Biochemist: The target is the bacterial putative mRNA interferase YoeB: MTLSWDTAAWEDFQYLLDTDKAMARKIRALLKECLRTPTTGTGKPEPLKHDFAGYWSRRISGEHRLIYRFDATGVYVLQCRFHYTAK

The starting minibinder is: MSEEQQELFDEFERTVNEIDDDFGEAYDKVDEENGGISEEAKEKLKNIEEKAVDYIRAGEDNPDSTEEEFNEILDKIREYAEEYLEVLAAQ

Structural biologist: All structures and binding outcomes here are computed predictions, not experimental measurements.

Biochemist: What does N71Q do in the binder?

Structural biologist: Asn71, in helix 3, has no steady contact with the target. The mutant is expected to bind about as well as the start, which remains our reference. Glutamine makes no lasting contact either.

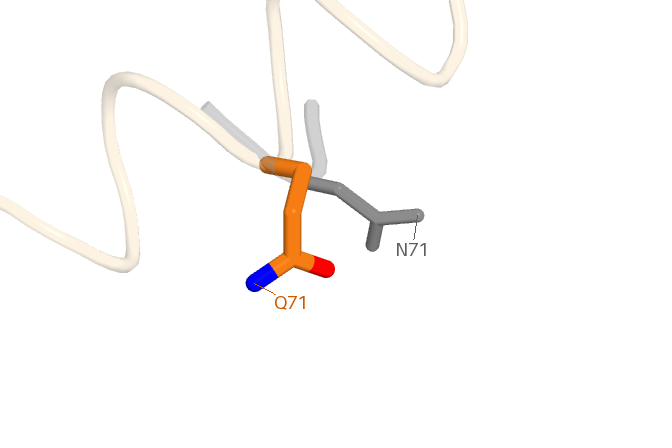
N71Q, with the old side chain gray and the new one orange; target residues, blue where drawn, are too distant to appear. Here and below, any dashes link polar atoms that lie close in one sampled model; only those that persist from model to model count as bonds in the text.

Biochemist: And V16L?

Structural biologist: Val16, in helix 1, grazes the target's Arg25. Leucine is expected to give a weaker binder. The mutant cannot be placed reliably on the target, so crowding by the larger side chain is only a guess.

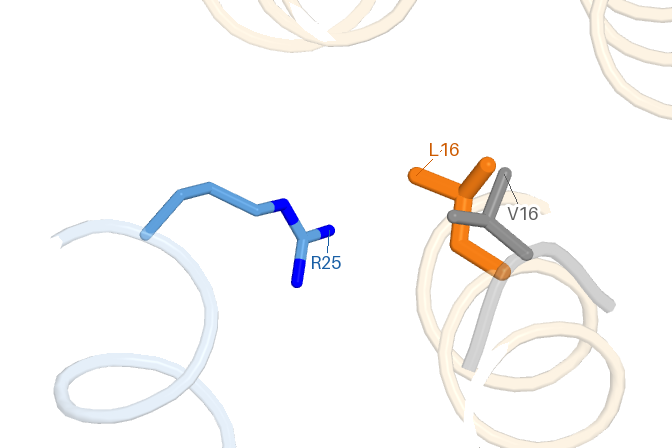
V16L beside target Arg25.

Biochemist: What about K46T?

Structural biologist: Lys46, in helix 2, forms a salt bridge with the target's Asp20. A weaker binder is expected. The new contacts are uncertain, but short, neutral threonine cannot replace that charge pair.

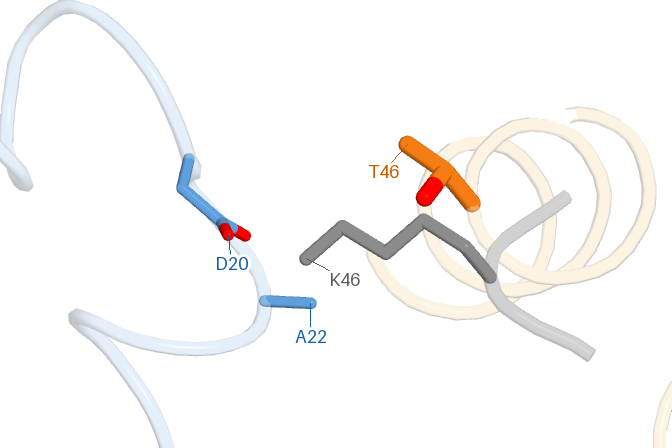
K46T with target Asp20 and Ala22.

Biochemist: How does D20L/G24N fare?

Structural biologist: In helix 1, the binder's own Asp20 lies against target Lys26 and pairs with its charge, while Gly24 brushes target Arg59. This mutant is expected to be a much weaker binder, with no dependable placement. The lost charge, the added bulk at 24, or both could be responsible.

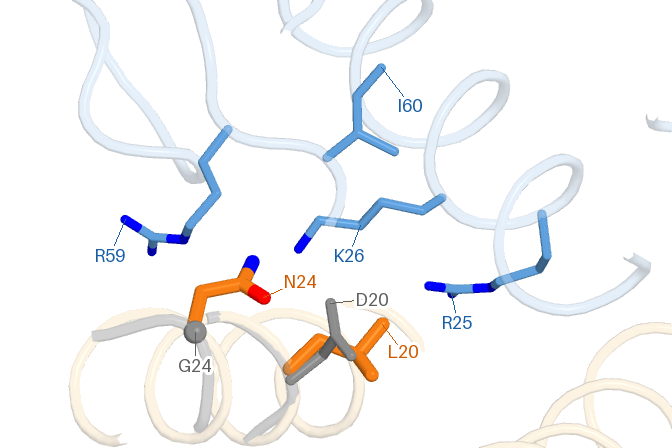
D20L/G24N with target Arg25, Lys26, Arg59 and Ile60.

Biochemist: And D20S/G24N?

Structural biologist: The same contacts with target Lys26 and Arg59 are involved, and again a much weaker binder is expected. No clear arrangement emerges. Polar serine also lacks the charge, but both mutants carry G24N, so I cannot single out position 20.

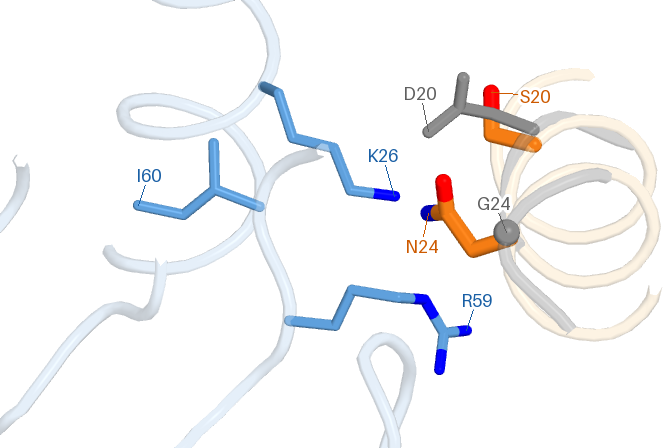
D20S/G24N with target Lys26, Arg59 and Ile60.

Biochemist: What happens with V16R/E25D?

Structural biologist: Val16 and Glu25, in helix 1, lightly touch target Arg25 and Arg59, respectively. The pair is expected to make a far weaker binder. Its geometry is unresolved; the new arginine might repel target Arg25, though the substitutions are not separated here.

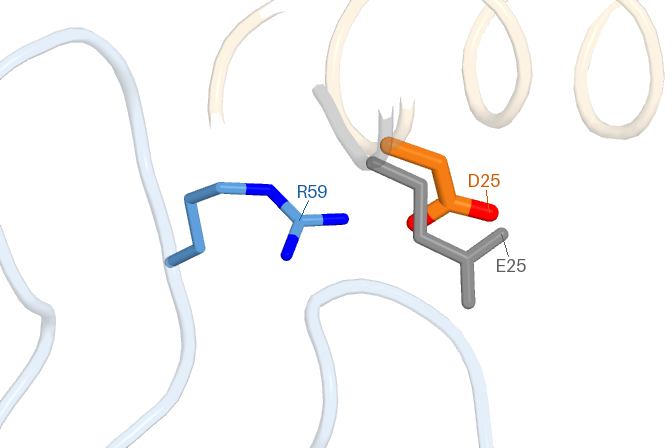
E25D beside target Arg59.

Biochemist: What about N17Q/E50L?

Structural biologist: Asn17, in helix 1, hydrogen-bonds to target Arg25, and Glu50, in helix 2, sits near the like-charged target Asp20. The expectation is a much weaker binder, without trustworthy contacts. Leucine should remove a repulsion, but the longer glutamine may misplace the hydrogen bond. Either substitution could contribute.

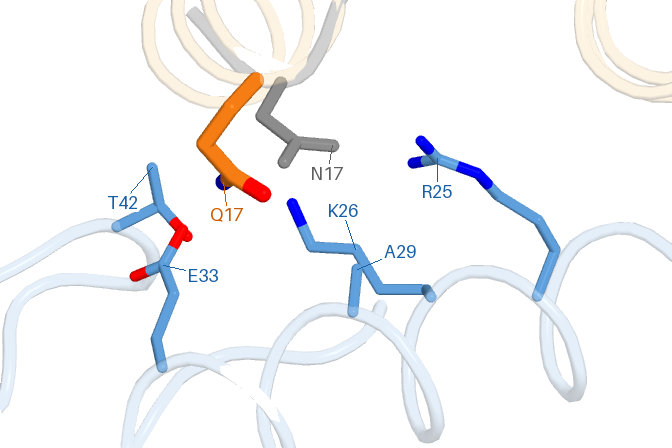
N17Q with target Arg25, Lys26, Ala29, Glu33 and Thr42.

Biochemist: And E13K/Y27R?

Structural biologist: On helix 1, Glu13 makes a salt bridge with target Lys32, and Tyr27 rests on target Gly62. This is expected to be a far weaker binder. Its position is unclear, but both substitutions add positive charge facing an already basic surface, which probably repels them.

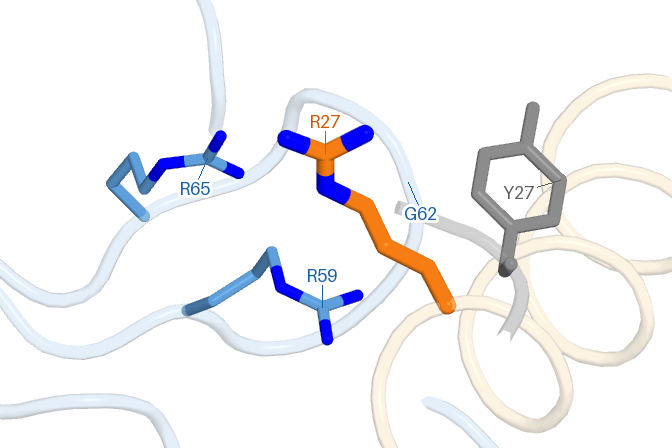
Y27R with target Arg59, Gly62 and Arg65.

Biochemist: What does V53M do?

Structural biologist: Val53, in helix 2, nestles against target Lys21 and Ala22. Methionine is expected to yield a weaker binder. With no reliable complex, I can only suggest that compact valine fits better than a long, flexible chain.

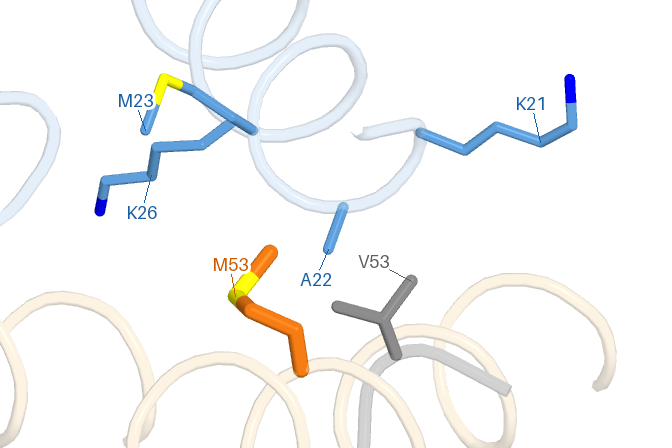
V53M with target Lys21, Ala22, Met23 and Lys26.

Biochemist: And G24D?

Structural biologist: Gly24 only skims target Arg59. The mutant is expected to be a much weaker binder and has no settled placement. Although aspartate could attract arginine, there may be no room for a side chain here.

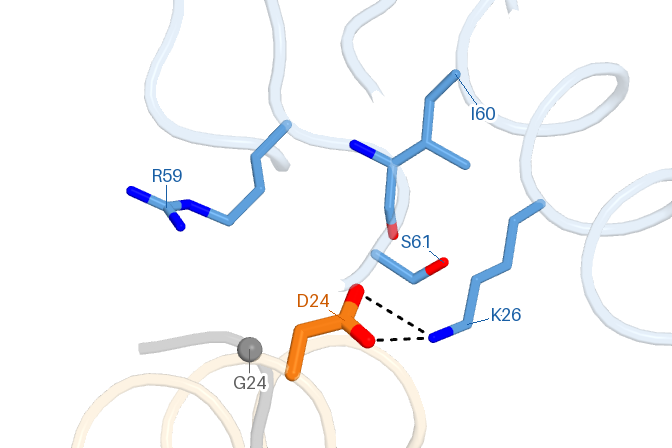
G24D with target Lys26, Arg59, Ile60 and Ser61.

Biochemist: What about R57F?

Structural biologist: Arg57, in helix 2, has marginal contact with target Lys21. This mutant is expected to be a much stronger binder and becomes the reference. Phe57 packs against target Lys21 and Arg25, and the binder's Glu13 gains a salt bridge to that arginine. The ring probably covers the hydrocarbon stems of those basic side chains, while removing Arg57 relieves repulsion.

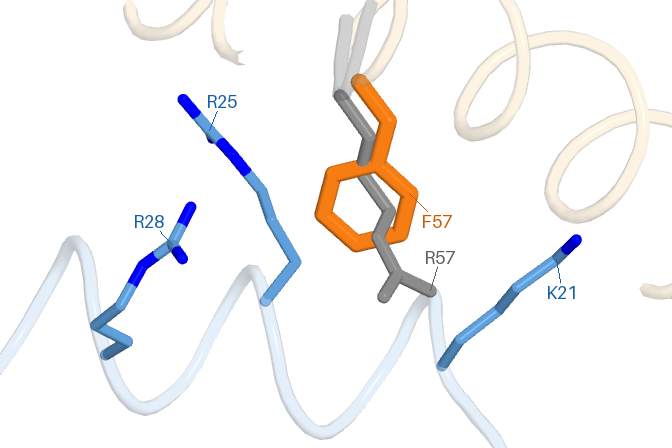
R57F with target Lys21, Arg25 and Arg28.

Biochemist: With Phe57 carried forward, what does E25K/G36E do?

Structural biologist: Glu25 grazes target Arg59, and Gly36, in a loop, has no stable target contact. A much weaker binder than the new reference is expected, its contacts undetermined. Lysine may repel Arg59, or the loop may need glycine's flexibility.

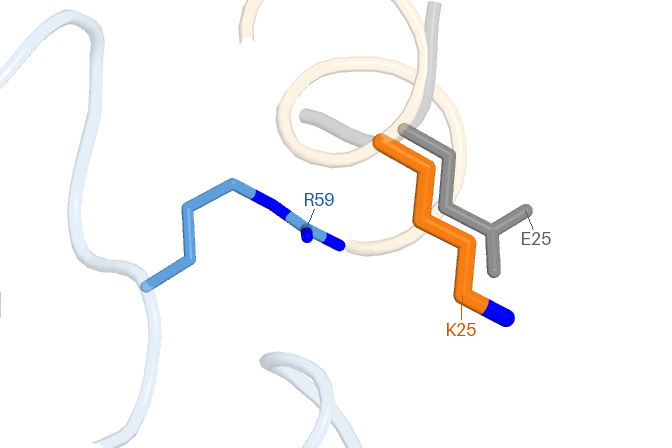
E25K beside target Arg59.

Biochemist: And G24E/E50D?

Structural biologist: Gly24 just reaches target Arg59, while Glu50 lies near target Asp20. This mutant is expected to be a far weaker binder. It has no convincing placement, but crowding at 24 would fit G24D. The share of E50D, which keeps the negative charge, is unknown.

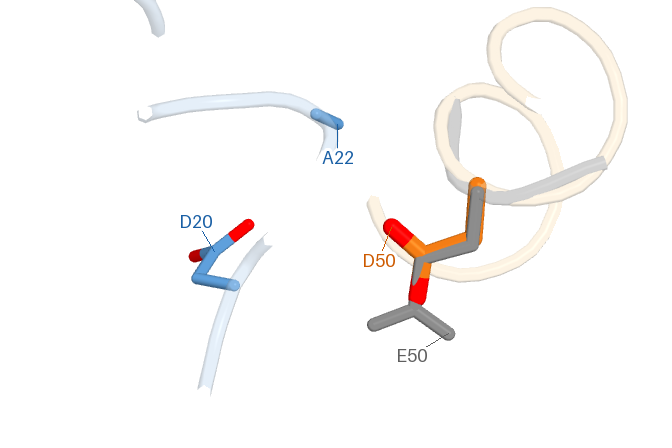
E50D with target Asp20 and Ala22.

Biochemist: How does N17T fare?

Structural biologist: Asn17 supplies a hydrogen bond to target Arg25. With threonine, a much weaker binder is expected. The contacts are uncertain, but the bond may need asparagine's particular reach, which would also fit the mutant containing N17Q.

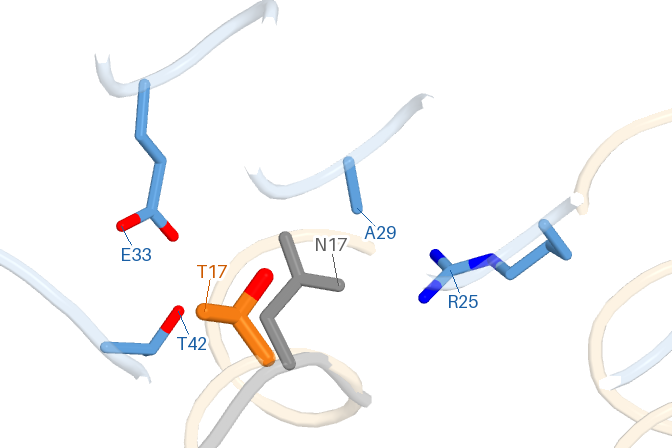
N17T with target Arg25, Ala29, Glu33 and Thr42.

Biochemist: What about E25L/E60D?

Structural biologist: Glu25 brushes target Arg59, and in the reference Glu60, on helix 2, forms salt bridges with target Arg25 and Arg28. The combination is expected to be a much weaker binder, with no well-defined complex. Leucine removes an acid near Arg59, and aspartate may fall short of the other arginines; either could matter.

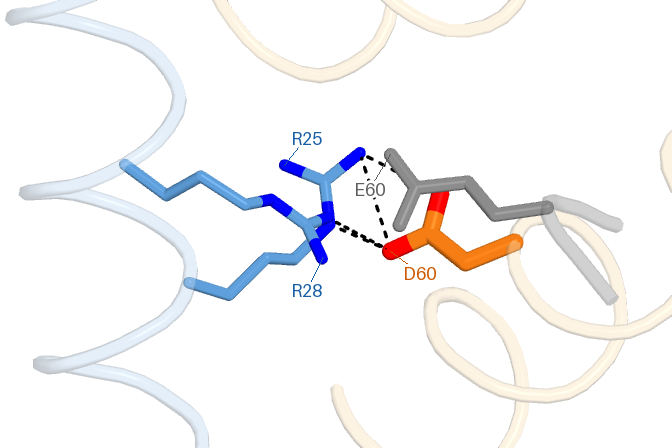
E60D with target Arg25 and Arg28.

Biochemist: And K46Y?

Structural biologist: Lys46 pairs with target Asp20. Tyrosine is expected to make a far weaker binder. It only grazes target Thr19 and Asp20. The binder's Asp28 gains packing against target Arg59, but its Asp21 loses a backbone hydrogen bond to that residue, and its Val53 loses packing against target Arg25. As with threonine, the missing positive charge is a likely cause.

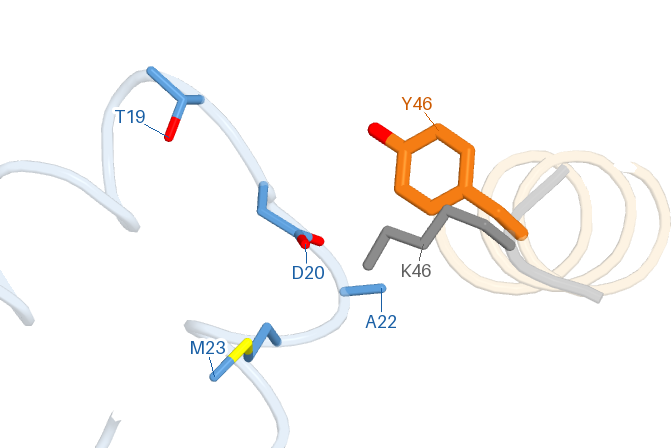
K46Y with target Thr19, Asp20, Ala22 and Met23.

Biochemist: What does G24Q do?

Structural biologist: Gly24 makes glancing contact with target Arg59. The mutant is expected to be a much weaker binder and cannot be positioned with confidence. Since neutral glutamine fares as the acids do, size seems more important than charge.

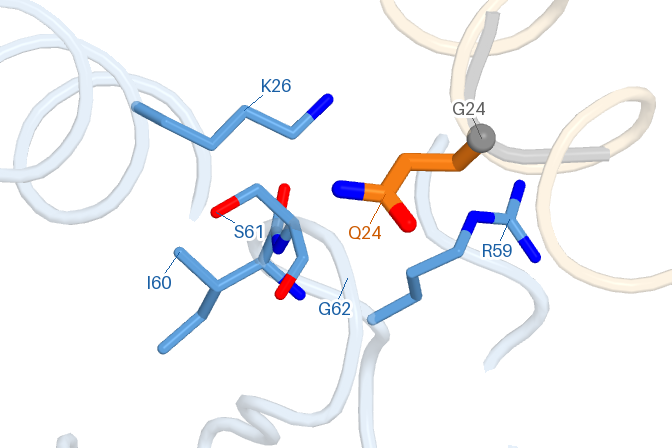
G24Q with target Lys26, Arg59, Ile60, Ser61 and Gly62.

Biochemist: And F23L/E25D?

Structural biologist: Phe23, in helix 1, has no persistent target contact, and Glu25 lightly touches target Arg59. This mutant is expected to be a stronger binder and becomes the reference. Asp25 forms salt bridges with target Lys44 and Arg59, Leu23 stays off the interface, and the binder's Glu13 loses its bridge to target Arg25. The shorter acid may place its charge better, though Leu23 could also help through the binder's own packing. This makes V16R the likelier problem in V16R/E25D, although the background differs.

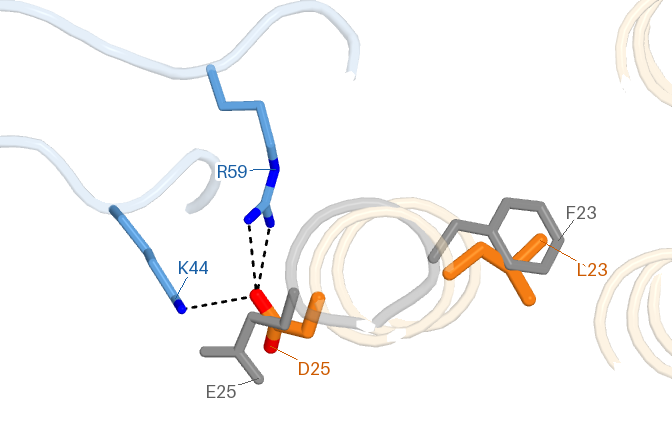
F23L/E25D with target Lys44 and Arg59.

Biochemist: Which design ranks best overall?

Structural biologist: F23L/E25D/R57F, which has a confidently predicted interface and is expected to be a much stronger binder than the start. Its sequence is: MSEEQQELFDEFERTVNEIDDDLGDAYDKVDEENGGISEEAKEKLKNIEEKAVDYIFAGEDNPDSTEEEFNEILDKIREYAEEYLEVLAAQ

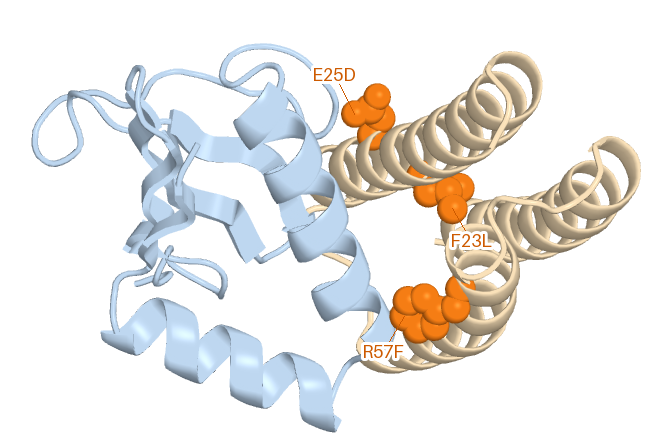
The final complex, with the target pale blue, the binder pale orange and the F23L/E25D/R57F side chains as orange spheres.

Biochemist: So what does this target want from a binder?

Structural biologist: The predictions favor acids facing its largely basic surface. On binder helix 1, Glu13 pairs with target Lys32, Asp20 with target Lys26, and Asp21, Asp25 and Asp28 with target Arg59; Asp25 also reaches target Lys44. Asparagine is favored at 17 for its hydrogen bond to target Arg25, and Tyr27 covers target Gly62.

On helix 2, they favor compact Val53 and aromatic Phe57 against target Lys21 and Arg25, Glu60 reaching target Arg25 and Arg28, and positive Lys46 opposite target Asp20. Support for the individual acids and Tyr27 is less direct, since none is changed alone.

They argue against replacing Gly24, enlarging Val16 or Val53, altering Asn17, removing the charge at 46 and, more tentatively, placing positive side chains opposite the target's lysines and arginines.